# Shaping an antibody interface against a fatty acid-binding protein-like target

The target is a fatty acid-binding protein-like protein from the mite family Pyroglyphidae, and the binder is an antibody Fv. All structures and binding outcomes here come from computation, not experiment.

Target sequence: MAIEGKYEMESSEHFEEFVKEMGLEVDMTNIDLSKTSTMEISKDGDSYLIKSNTAGIIHEIKFKLDDEFDDDMNGHKFKNIVKMDGDNKMVQTKTSIDGGKVVNVLREFTDNGCTVKSTYNNVTWTRVYKRV

Starting design: VH: DVQLQESGPSLVKPSQTLSLTCSVTGDSITLGFLSWIRKFPGNRLEYMGYVSFFGIKFYNPSLKSRISITRDTSKNQYYLDLNSVTTEDTATYYCANNKLKYWGQGTLVTVSA VL: DIVLTQSPATLSVTPGNSVSLSCRASQSVSNYLHWYQQKSHESPRLLIKYASTSESGIPSRFRGRGRGTRFRLSINSVETEDFGMYFCQQDIKQLLTFGGGTKLEIK

A model of the two together, with the target as the first chain:
């Protein structure tokens, strides 16, 4: 199956718990992550590009599988490596540059969409996307 | 592109709370975090902290007992409150995006009896 | 806190000459070191990001180099509009810190 395409978020669970577990304060008053959130995945040769829009906040990563890359999301610095597990699971390991925090991101693709699970210290932020 | 503008009083008395507003216009998608920075007389810059669109916060530990950074997403405004000010808090205050590429014009706040 | 030490504090130069400004970090910041210019009555202007990458619209006479704890900003053939303050800034950690600045002034 092809993982390239456009996705729209249907649900988000445990974002506040996830951020609090990482040691950060959070206030989600009047914010619904499932509204207007999208993800687009494209591939150019060996390079993937993932463009995410989460409630209006744009984040892009560009990478080759098995190649370490840096990610700077709103001042938070991570080193990343992405691997495929079969043809439908994208496994990303994020390691903070400044504190040894490890976040695991699993993207599991089906014909109907993608489930993205971000886990830190046994707290999992789950996002469900539909293909569009 | 994002445009940022600070507003608030230019004069605050010691022991009071300094309160500033950063108004954001333009393409807010590129904002990410909203940071506050101040520049003291003598050209020393100090990072004060940030708040994200999602309400995630970070404060400079030297200010943590006195500082609050908040936002109102419906107004696209961000706020700085600094409690119990002294004359040492006299500075030009800036808001800036998370990459510190887009800055407001700055507002001078003088703390004086 | 990561301390950034800039030298010299003041640098006097005749337009047309080249200069180099130093920034040293108290611990490694990798390439997470950025350079700003601030002229009187203006907000800081980002010049160089990630030690050596020029921001869009910045004249090529501004060049950055360095990694780890030692960084330099070079200005080739200084123009009259270049006079002002220059700051280095690190963001490897959430607590961003700035150098004390170098004042570039006309000789």
């Amino acid at each position: 199956m092809a993982i390239e395409g456009k996705y729209e978020m249907e649900s988000s669970e445990h974002f506040e718990e996830f951020v609090k577990e990482m040691g950060l304060e959070v206030d989600m008053t009047n914010i619904d992550l499932s509204k207007t959130s999208t993800m687009e995945i494209s591939k150019d040769g060996d390079s993937y590009l993932i463009k995410s829009n989460t409630a209006g906040i744009i984040h892009e990563i560009k990478f080759k599988l098995d190649d370490e890359f840096d990610d700077d999301m709103n001042g938070h610095k991570f080193k990343n490596i992405v691997k495929m597990d079969g043809d439908n699971k994208m496994v990303q390991t994020k390691t903070s540059i400044d504190g040894g925090k490890v976040v695991n991101v699993l993207r599991e693709f089906t014909d109907n969409g993608c489930t993205v699970k971000s886990t830190y210290n046994n707290v999992t932020w789950t996002r469900v996307y539909k293909r569009v | 592109d994002v445009q940022l503008q600070e507003s608030g009083p230019s004069l605050v008395k010691p022991s009071q709370t300094l309160s500033l507003t950063c108004s954001v216009t333009g393409d807010s998608i590129t904002l990410g975090f909203l940071s506050w920075i101040r520049k003291f007389p003598g050209n020393r810059l100090e990072y004060m902290g940030y708040v994200s669109f999602f309400g995630i916060k970070f404060y400079n530990p030297s200010l943590k007992s006195r500082i609050s950074i908040t936002r109102d997403t419906s107004k696209n405004q961000y706020y700085l409150d600094l409690n119990s000010v002294t004359t040492e808090d006299t500075a030009t205050y800036y808001c800036a995006n998370n990459k510190l590429k887009y800055w407001g014009q700055g507002t001078l706040v003088t703390v004086s009896a | 806190d990561i301390v950034l030490t800039q030298s010299p504090a003041t640098l006097s130069v005749t337009p047309g000459n080249s200069v180099s400004l130093s920034c040293r970090a108290s611990q490694s910041v990798s390439n997470y070191l950025h350079w700003y210019q601030q002229k009187s009555h203006e907000s800081p202007r980002l010049l160089i990001k990630y030690a050596s990458t020029s921001e869009s619209g910045i004249p090529s006479r501004f060049r950055g180099r360095g990694r780890g704890t030692r960084f330099r900003l070079s200005i080739n053939s200084v123009e009259t509009e270049d006079f002002g303050m220059y700051f280095c800034q690190q963001d490897i950690k959430q607590l961003l810190t700035f150098g004390g600045g170098t004042k570039l002034e006309i000789k």

The prefixes H: and L: mark the antibody's heavy and light chains, and unprefixed residues belong to the target. Numbering is sequential along each chain and follows no antibody scheme.

The starting design sits across two regions. In the first, CDR-H2 puts H:F53, H:F54 and H:I56 against a hydrophobic patch that includes helix residues F15, V19 and L33, loop residues L24 and I31, and strand residue I57. Its backbone hydrogen-bonds to the loop at E25 and D27. In the second, the light chain meets H76, K77 and I97, with L:D91 forming a salt bridge to K77.

Each candidate is built on the best design so far, called the incumbent, and is ranked against it by predicted binding.

## 1. L:I92L and L:Q94L

With L:I92L and L:Q94L in CDR-L3, the candidate ranks higher. Position L:92 touches I97 before and after, while leucine at L:94 keeps the glutamine's contact with H76 and adds G75. Elsewhere, H:I56 reaches F15, H:I29 leaves G56, and framework residue H:R71 loses its salt bridge to D27. A nonpolar side chain may lie better against G75 and H76, but the two edits share the credit. Both are carried forward.

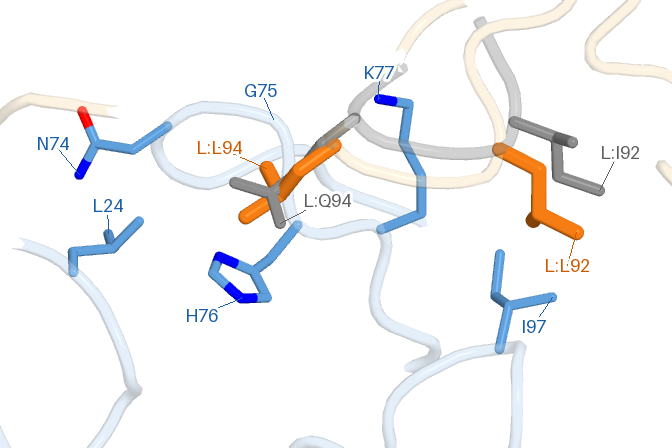
L:I92L and L:Q94L near G75, H76 and I97, with old side chains in gray, new ones in orange and target residues in blue. In every panel, a dashed line is a polar contact in that particular model; only those that persist from model to model count as bonds in the text.

## 2. H:G55R and H:K57R

The CDR-H2 edits H:G55R and H:K57R rank far lower. In the incumbent, these positions make backbone hydrogen bonds to D27 and E25, respectively; the candidate has no reliable predicted pose. Arginine looks attractive beside acidic residues, but replacing glycine adds bulk and restricts the backbone, which may disturb the pairing. Neither edit is kept.

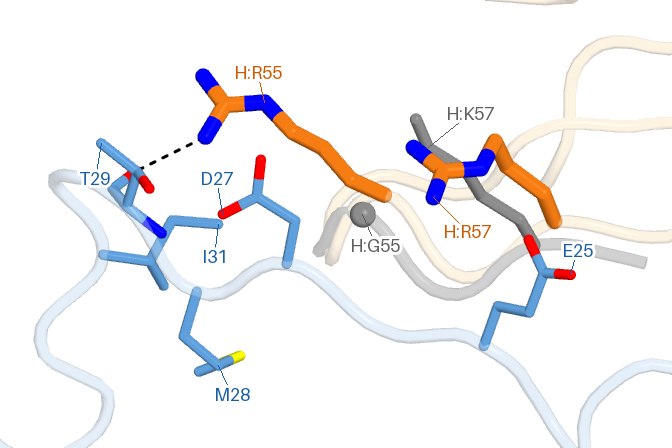
H:G55R and H:K57R beside E25, D27 and I31.

## 3. H:F54V

H:F54V, in CDR-H2, lifts the design in the ranking. In the incumbent, the phenylalanine contacts L33, T54, A55 and I57. Valine retains I57 and otherwise rests against F15 and I31. The smaller branched group presumably fits this patch more easily while staying hydrophobic. This candidate becomes the incumbent.

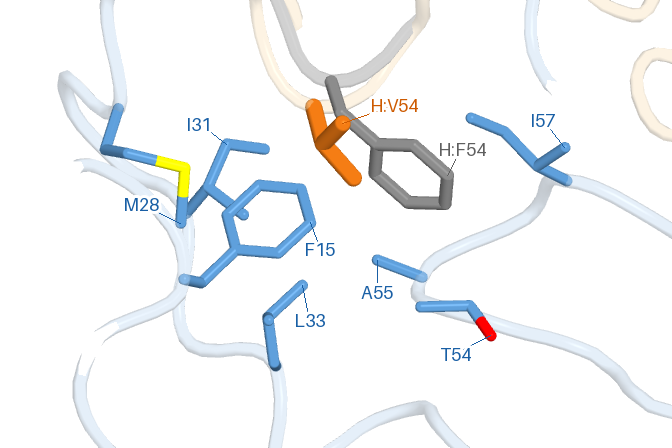
H:F54V among F15, I31, L33, T54, A55 and I57.

## 4. H:F33Y and L:L94Y

Pairing H:F33Y in CDR-H1 with L:L94Y in CDR-L3 gives a lower rank. Either ring at H:33 lies against N74. Tyrosine at L:94 keeps G75 and H76, reaches L24 and adds a hydrogen bond to H76, while neighboring L:K93 loses a salt bridge to D98. That loss may offset the gains, although the cost cannot be assigned to either edit. The incumbent stays.

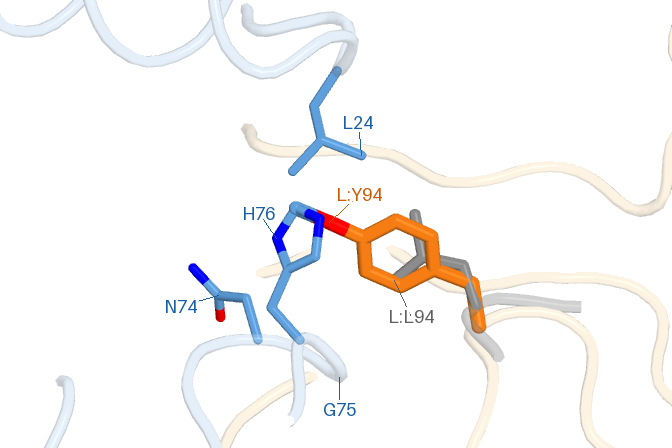
L:L94Y with L24, N74, G75 and H76.

## 5. H:I29V and L:D91S

A candidate carrying H:I29V in CDR-H1 and L:D91S in CDR-L3 ranks far lower. Valine preserves the contact with I58. Serine keeps the backbone hydrogen bond involving K77 but cannot form the aspartate's salt bridge, and the bridge from L:K93 to D98 also disappears. The lost charge pairs seem the likelier cause, even though serine removes an unfavorable approach to D72. Both edits are dropped.

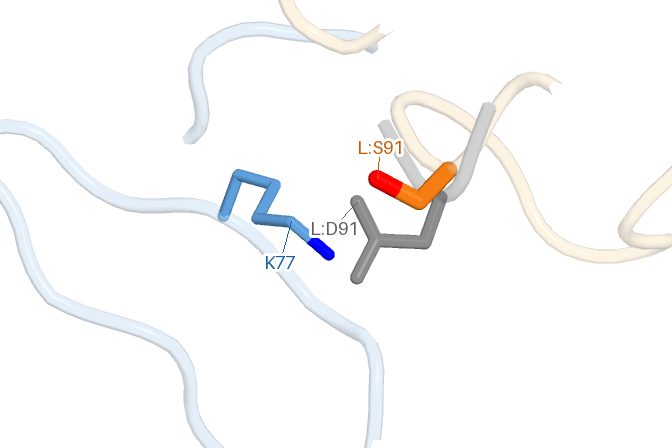
L:D91S next to K77.

## 6. L:K93L and L:L94R

L:K93L and L:L94R, adjacent in CDR-L3, send the design far down the ranking. Leucine at L:93 still touches D98 but cannot pair with its charge. Arginine at L:94 adds L24 to the contacts with G75 and H76. Meanwhile, L:D91 loses its salt bridge to K77 and L:L92 leaves I97, suggesting that the edits unsettle much of the loop. The incumbent is unchanged.

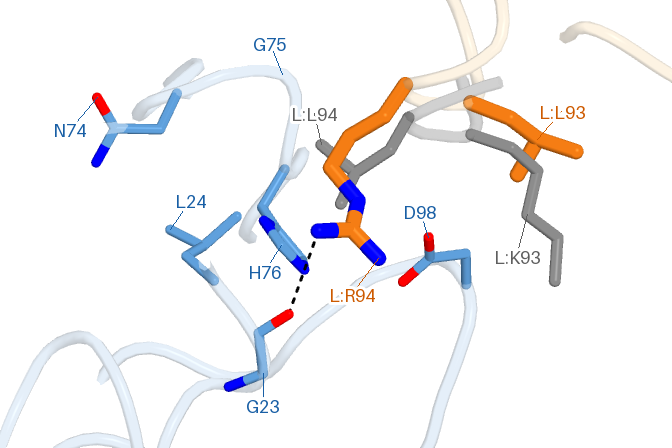
L:K93L and L:L94R near L24, G75, H76 and D98.

## 7. L:D91H and L:L94K

When CDR-L3 takes L:D91H and L:L94K, the result ranks far lower. No dependable pose emerges, so the new contacts are unknown. The edits remove the negative charge facing K77 and put a positive one where leucine lay against G75 and H76. Either could be costly, and neither is retained.

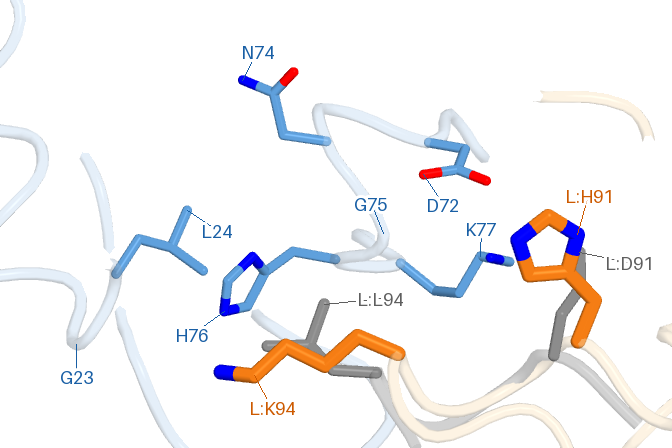
L:D91H and L:L94K with D72, G75, H76 and K77.

## 8. H:I56T and L:D91S

H:I56T in CDR-H2, together with L:D91S in CDR-L3, ranks well below the incumbent, a large drop. The complex can no longer be modelled with confidence. H:I56 had nestled among F15, V19, L24 and V26, a nonpolar setting that should suit threonine's hydroxyl poorly. However, serine again removes the charge opposite K77, so threonine's own cost is unknown. The pair is set aside.

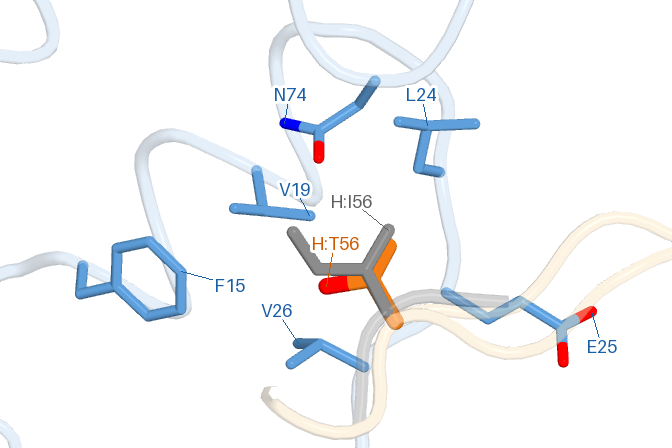
H:I56T, laid onto the earlier design's pose, among F15, V19, L24 and V26.

## 9. H:G55E

On its own, H:G55E in CDR-H2 ranks far lower. Glycine had bonded backbone to backbone with D27, whereas the glutamate variant finds no convincing pose. Repulsion from D27 may contribute. Since the candidate with arginine here also fell, a need for glycine's small size or flexibility is the more general inference. Glycine stays.

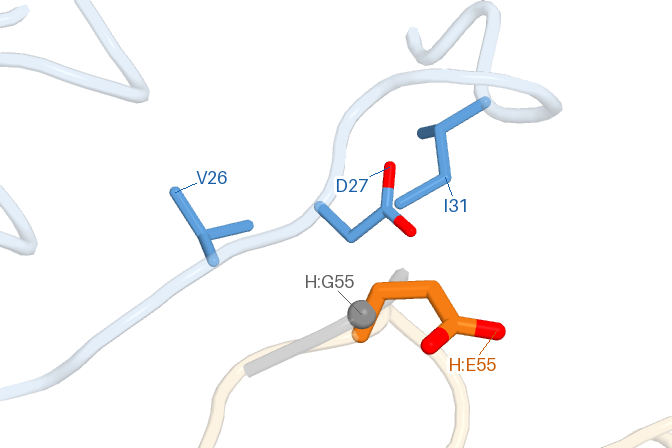
H:G55E beside V26, D27 and I31.

## 10. L:Y32R and L:D91Q

Combining L:Y32R in CDR-L1 with L:D91Q in CDR-L3 yields a far lower rank. The incumbent's tyrosine lies against K77 and I97, and its aspartate pairs with K77; the candidate's placement is too uncertain to give contacts. Adding positive charge near this lysine while removing its acidic partner plausibly works against binding. Neither edit goes forward.

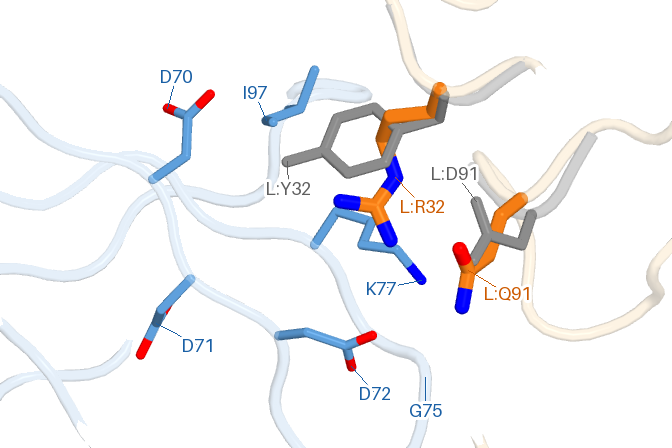
L:Y32R and L:D91Q, laid onto the earlier design's pose, near D70, D72, K77 and I97.

## 11. H:F53I and H:K57I

The candidate with H:F53I and H:K57I, both in CDR-H2, ranks higher. At H:53, the contact shifts from target I57 to G56. Isoleucine at H:57 preserves the backbone hydrogen bond to E25 and now packs against that residue too, although H:I56 loses V26. Isoleucine favors an extended backbone, which might support the pairing with E25, but the edits are not tested separately. Both enter the incumbent.

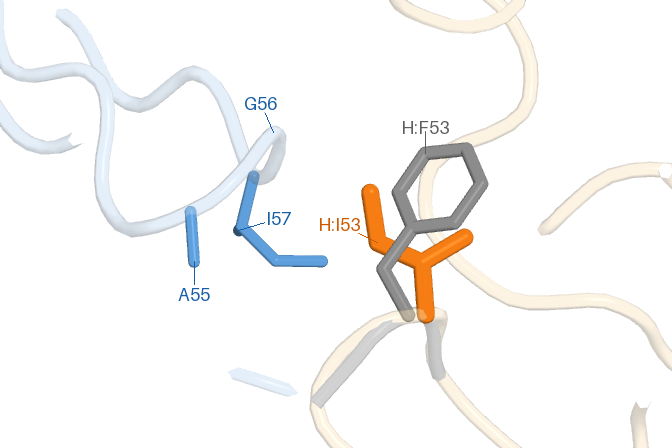
H:F53I near A55, G56 and I57.

## 12. H:I29S

H:I29S in CDR-H1 leaves the rank about level. Isoleucine had touched I58, while serine makes no lasting contact with the target, so this packing appears dispensable. That also points to L:D91S as the likelier cause of the drop in candidate 5. With no clear gain, the incumbent keeps H:I29.

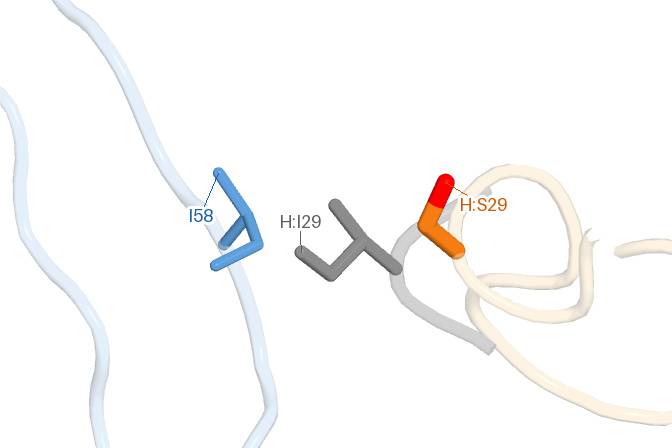
H:I29S and target I58.

## 13. H:G55W

With H:G55W in CDR-H2, the design ranks lower. Tryptophan keeps the backbone hydrogen bond to D27 and adds packing with I31. In the light chain, L:K93 gains contact with D98 and L:L94 with L24. These additions do not explain the decline. Backbone strain or crowding would fit all the replacements tried here, and glycine is retained.

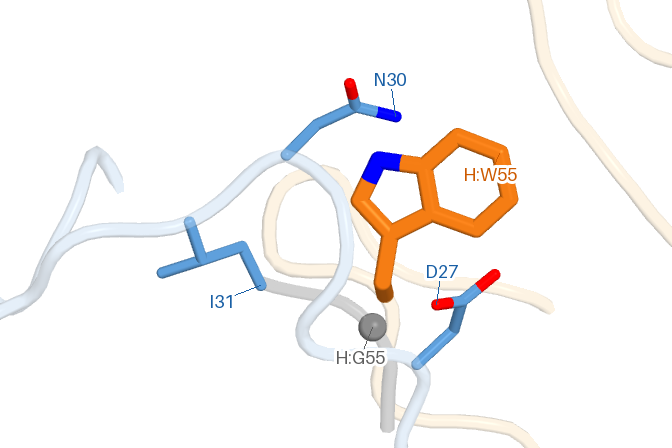
H:G55W with D27, N30 and I31.

## 14. H:I57L and H:F58Y

Two conservative CDR-H2 edits, H:I57L and H:F58Y, place the candidate lower. Leucine maintains both the hydrogen bond and the packing with E25. Tyrosine, however, loses the phenylalanine's contact with L24, while H:Y59 leaves E25 and L:L94 leaves G75. The added hydroxyl may displace the ring, though leucine could also shift the loop. Both edits are discarded.

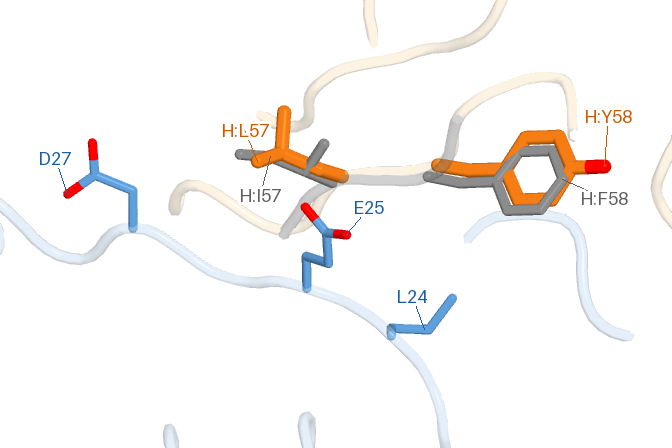
H:I57L and H:F58Y alongside L24, E25 and D27.

## 15. H:Y59K

H:Y59K, in CDR-H2, ranks higher. Tyrosine had only packed against E25; lysine keeps that contact and adds a salt bridge. Its hydrocarbon stem can lie along the glutamate while its charged tip meets the carboxylate, which probably accounts for the gain. The edit is carried forward.

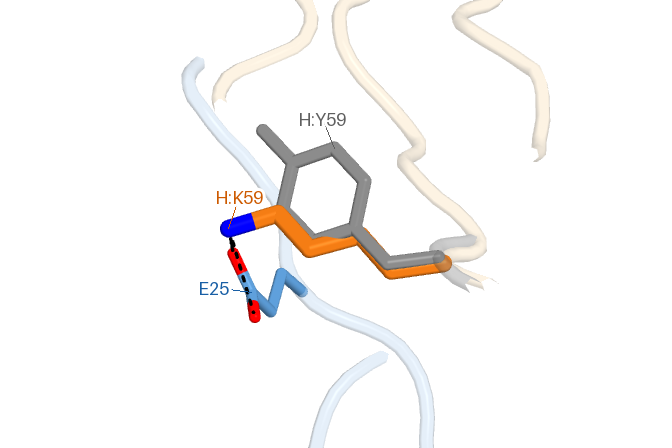
H:Y59K next to E25.

## 16. H:V54T and L:L94I

Introducing H:V54T in CDR-H2 and L:L94I in CDR-L3 lowers the rank. The incumbent's valine contacts I31, A55 and I57, whereas threonine contacts L33 and I57, bringing a hydroxyl into hydrophobic surroundings. Isoleucine at L:94 only grazes L24, N74, G75 and H76, where leucine had rested against the last two. Either change could explain the result, and the incumbent stands.

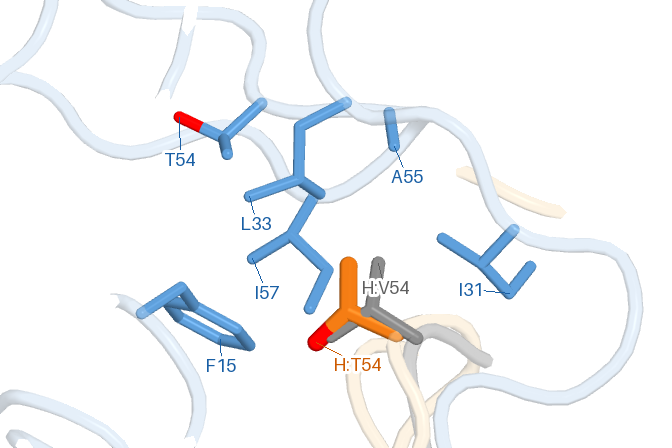
H:V54T among I31, L33, A55 and I57.

## 17. L:L94R

Tested alone, L:L94R in CDR-L3 ranks lower. Arginine keeps G75 and H76, reaches L24 and hydrogen-bonds to H76, much as tyrosine did in candidate 4. The contacts alone do not account for the drop. Partly burying a long, charged side chain may cost more than the new bond returns, so leucine remains.

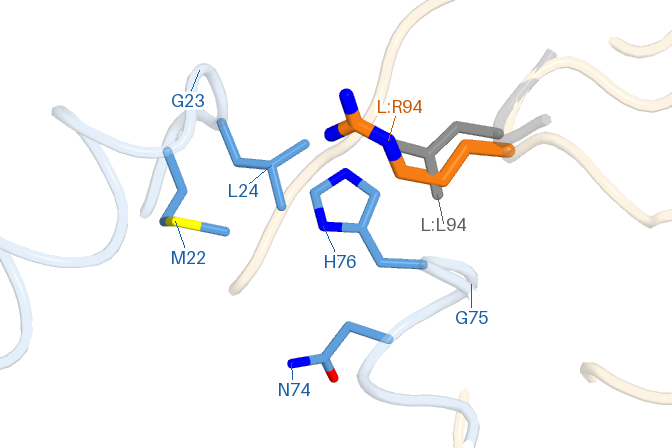
L:L94R near L24, N74, G75 and H76.

## What the predictions favor

The best design overall is candidate 15, which carries H:F53I, H:F54V, H:K57I, H:Y59K, L:I92L and L:Q94L. It ranks far higher than the starting design, and its interface is predicted with confidence.

Final design: VH: DVQLQESGPSLVKPSQTLSLTCSVTGDSITLGFLSWIRKFPGNRLEYMGYVSIVGIIFKNPSLKSRISITRDTSKNQYYLDLNSVTTEDTATYYCANNKLKYWGQGTLVTVSA VL: DIVLTQSPATLSVTPGNSVSLSCRASQSVSNYLHWYQQKSHESPRLLIKYASTSESGIPSRFRGRGRGTRFRLSINSVETEDFGMYFCQQDLKLLLTFGGGTKLEIK

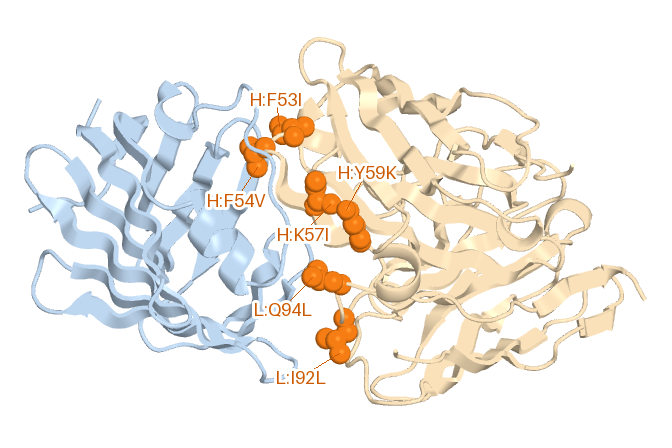
The final complex, with the target in pale blue, the binder in pale orange and side chains that differ from the start as orange spheres.

In CDR-H2, the predictions favor backbone pairing with E25 and D27, surrounded by hydrophobic side chains. Single edits give the clearest guidance: valine over phenylalanine at H:54, glycine at H:55, and lysine at H:59 to pair with E25. Paired edits support isoleucine at H:53 and H:57, and suggest keeping H:I56 against F15, V19 and L24, with H:F58 also on L24. The contact from H:I29 seems to matter little.

In the light chain, the favored arrangement places an acidic residue at L:91 opposite K77, with L:Y32 and L:L92 against K77 and I97. Every candidate that replaces L:D91 ranks far lower, although each carries a second edit. Leucine is the preferred residue tried at L:94, where it lies against G75 and H76.

The predictions argue against adding a side chain at H:55, removing the charge at L:91, or placing long charged residues at L:94. More tentatively, they disfavor hydroxyl groups at H:54, H:56 and H:58. Extra contacts alone are a poor guide: this target appears to favor well-fitted nonpolar side chains, with complementary charges facing E25 and K77.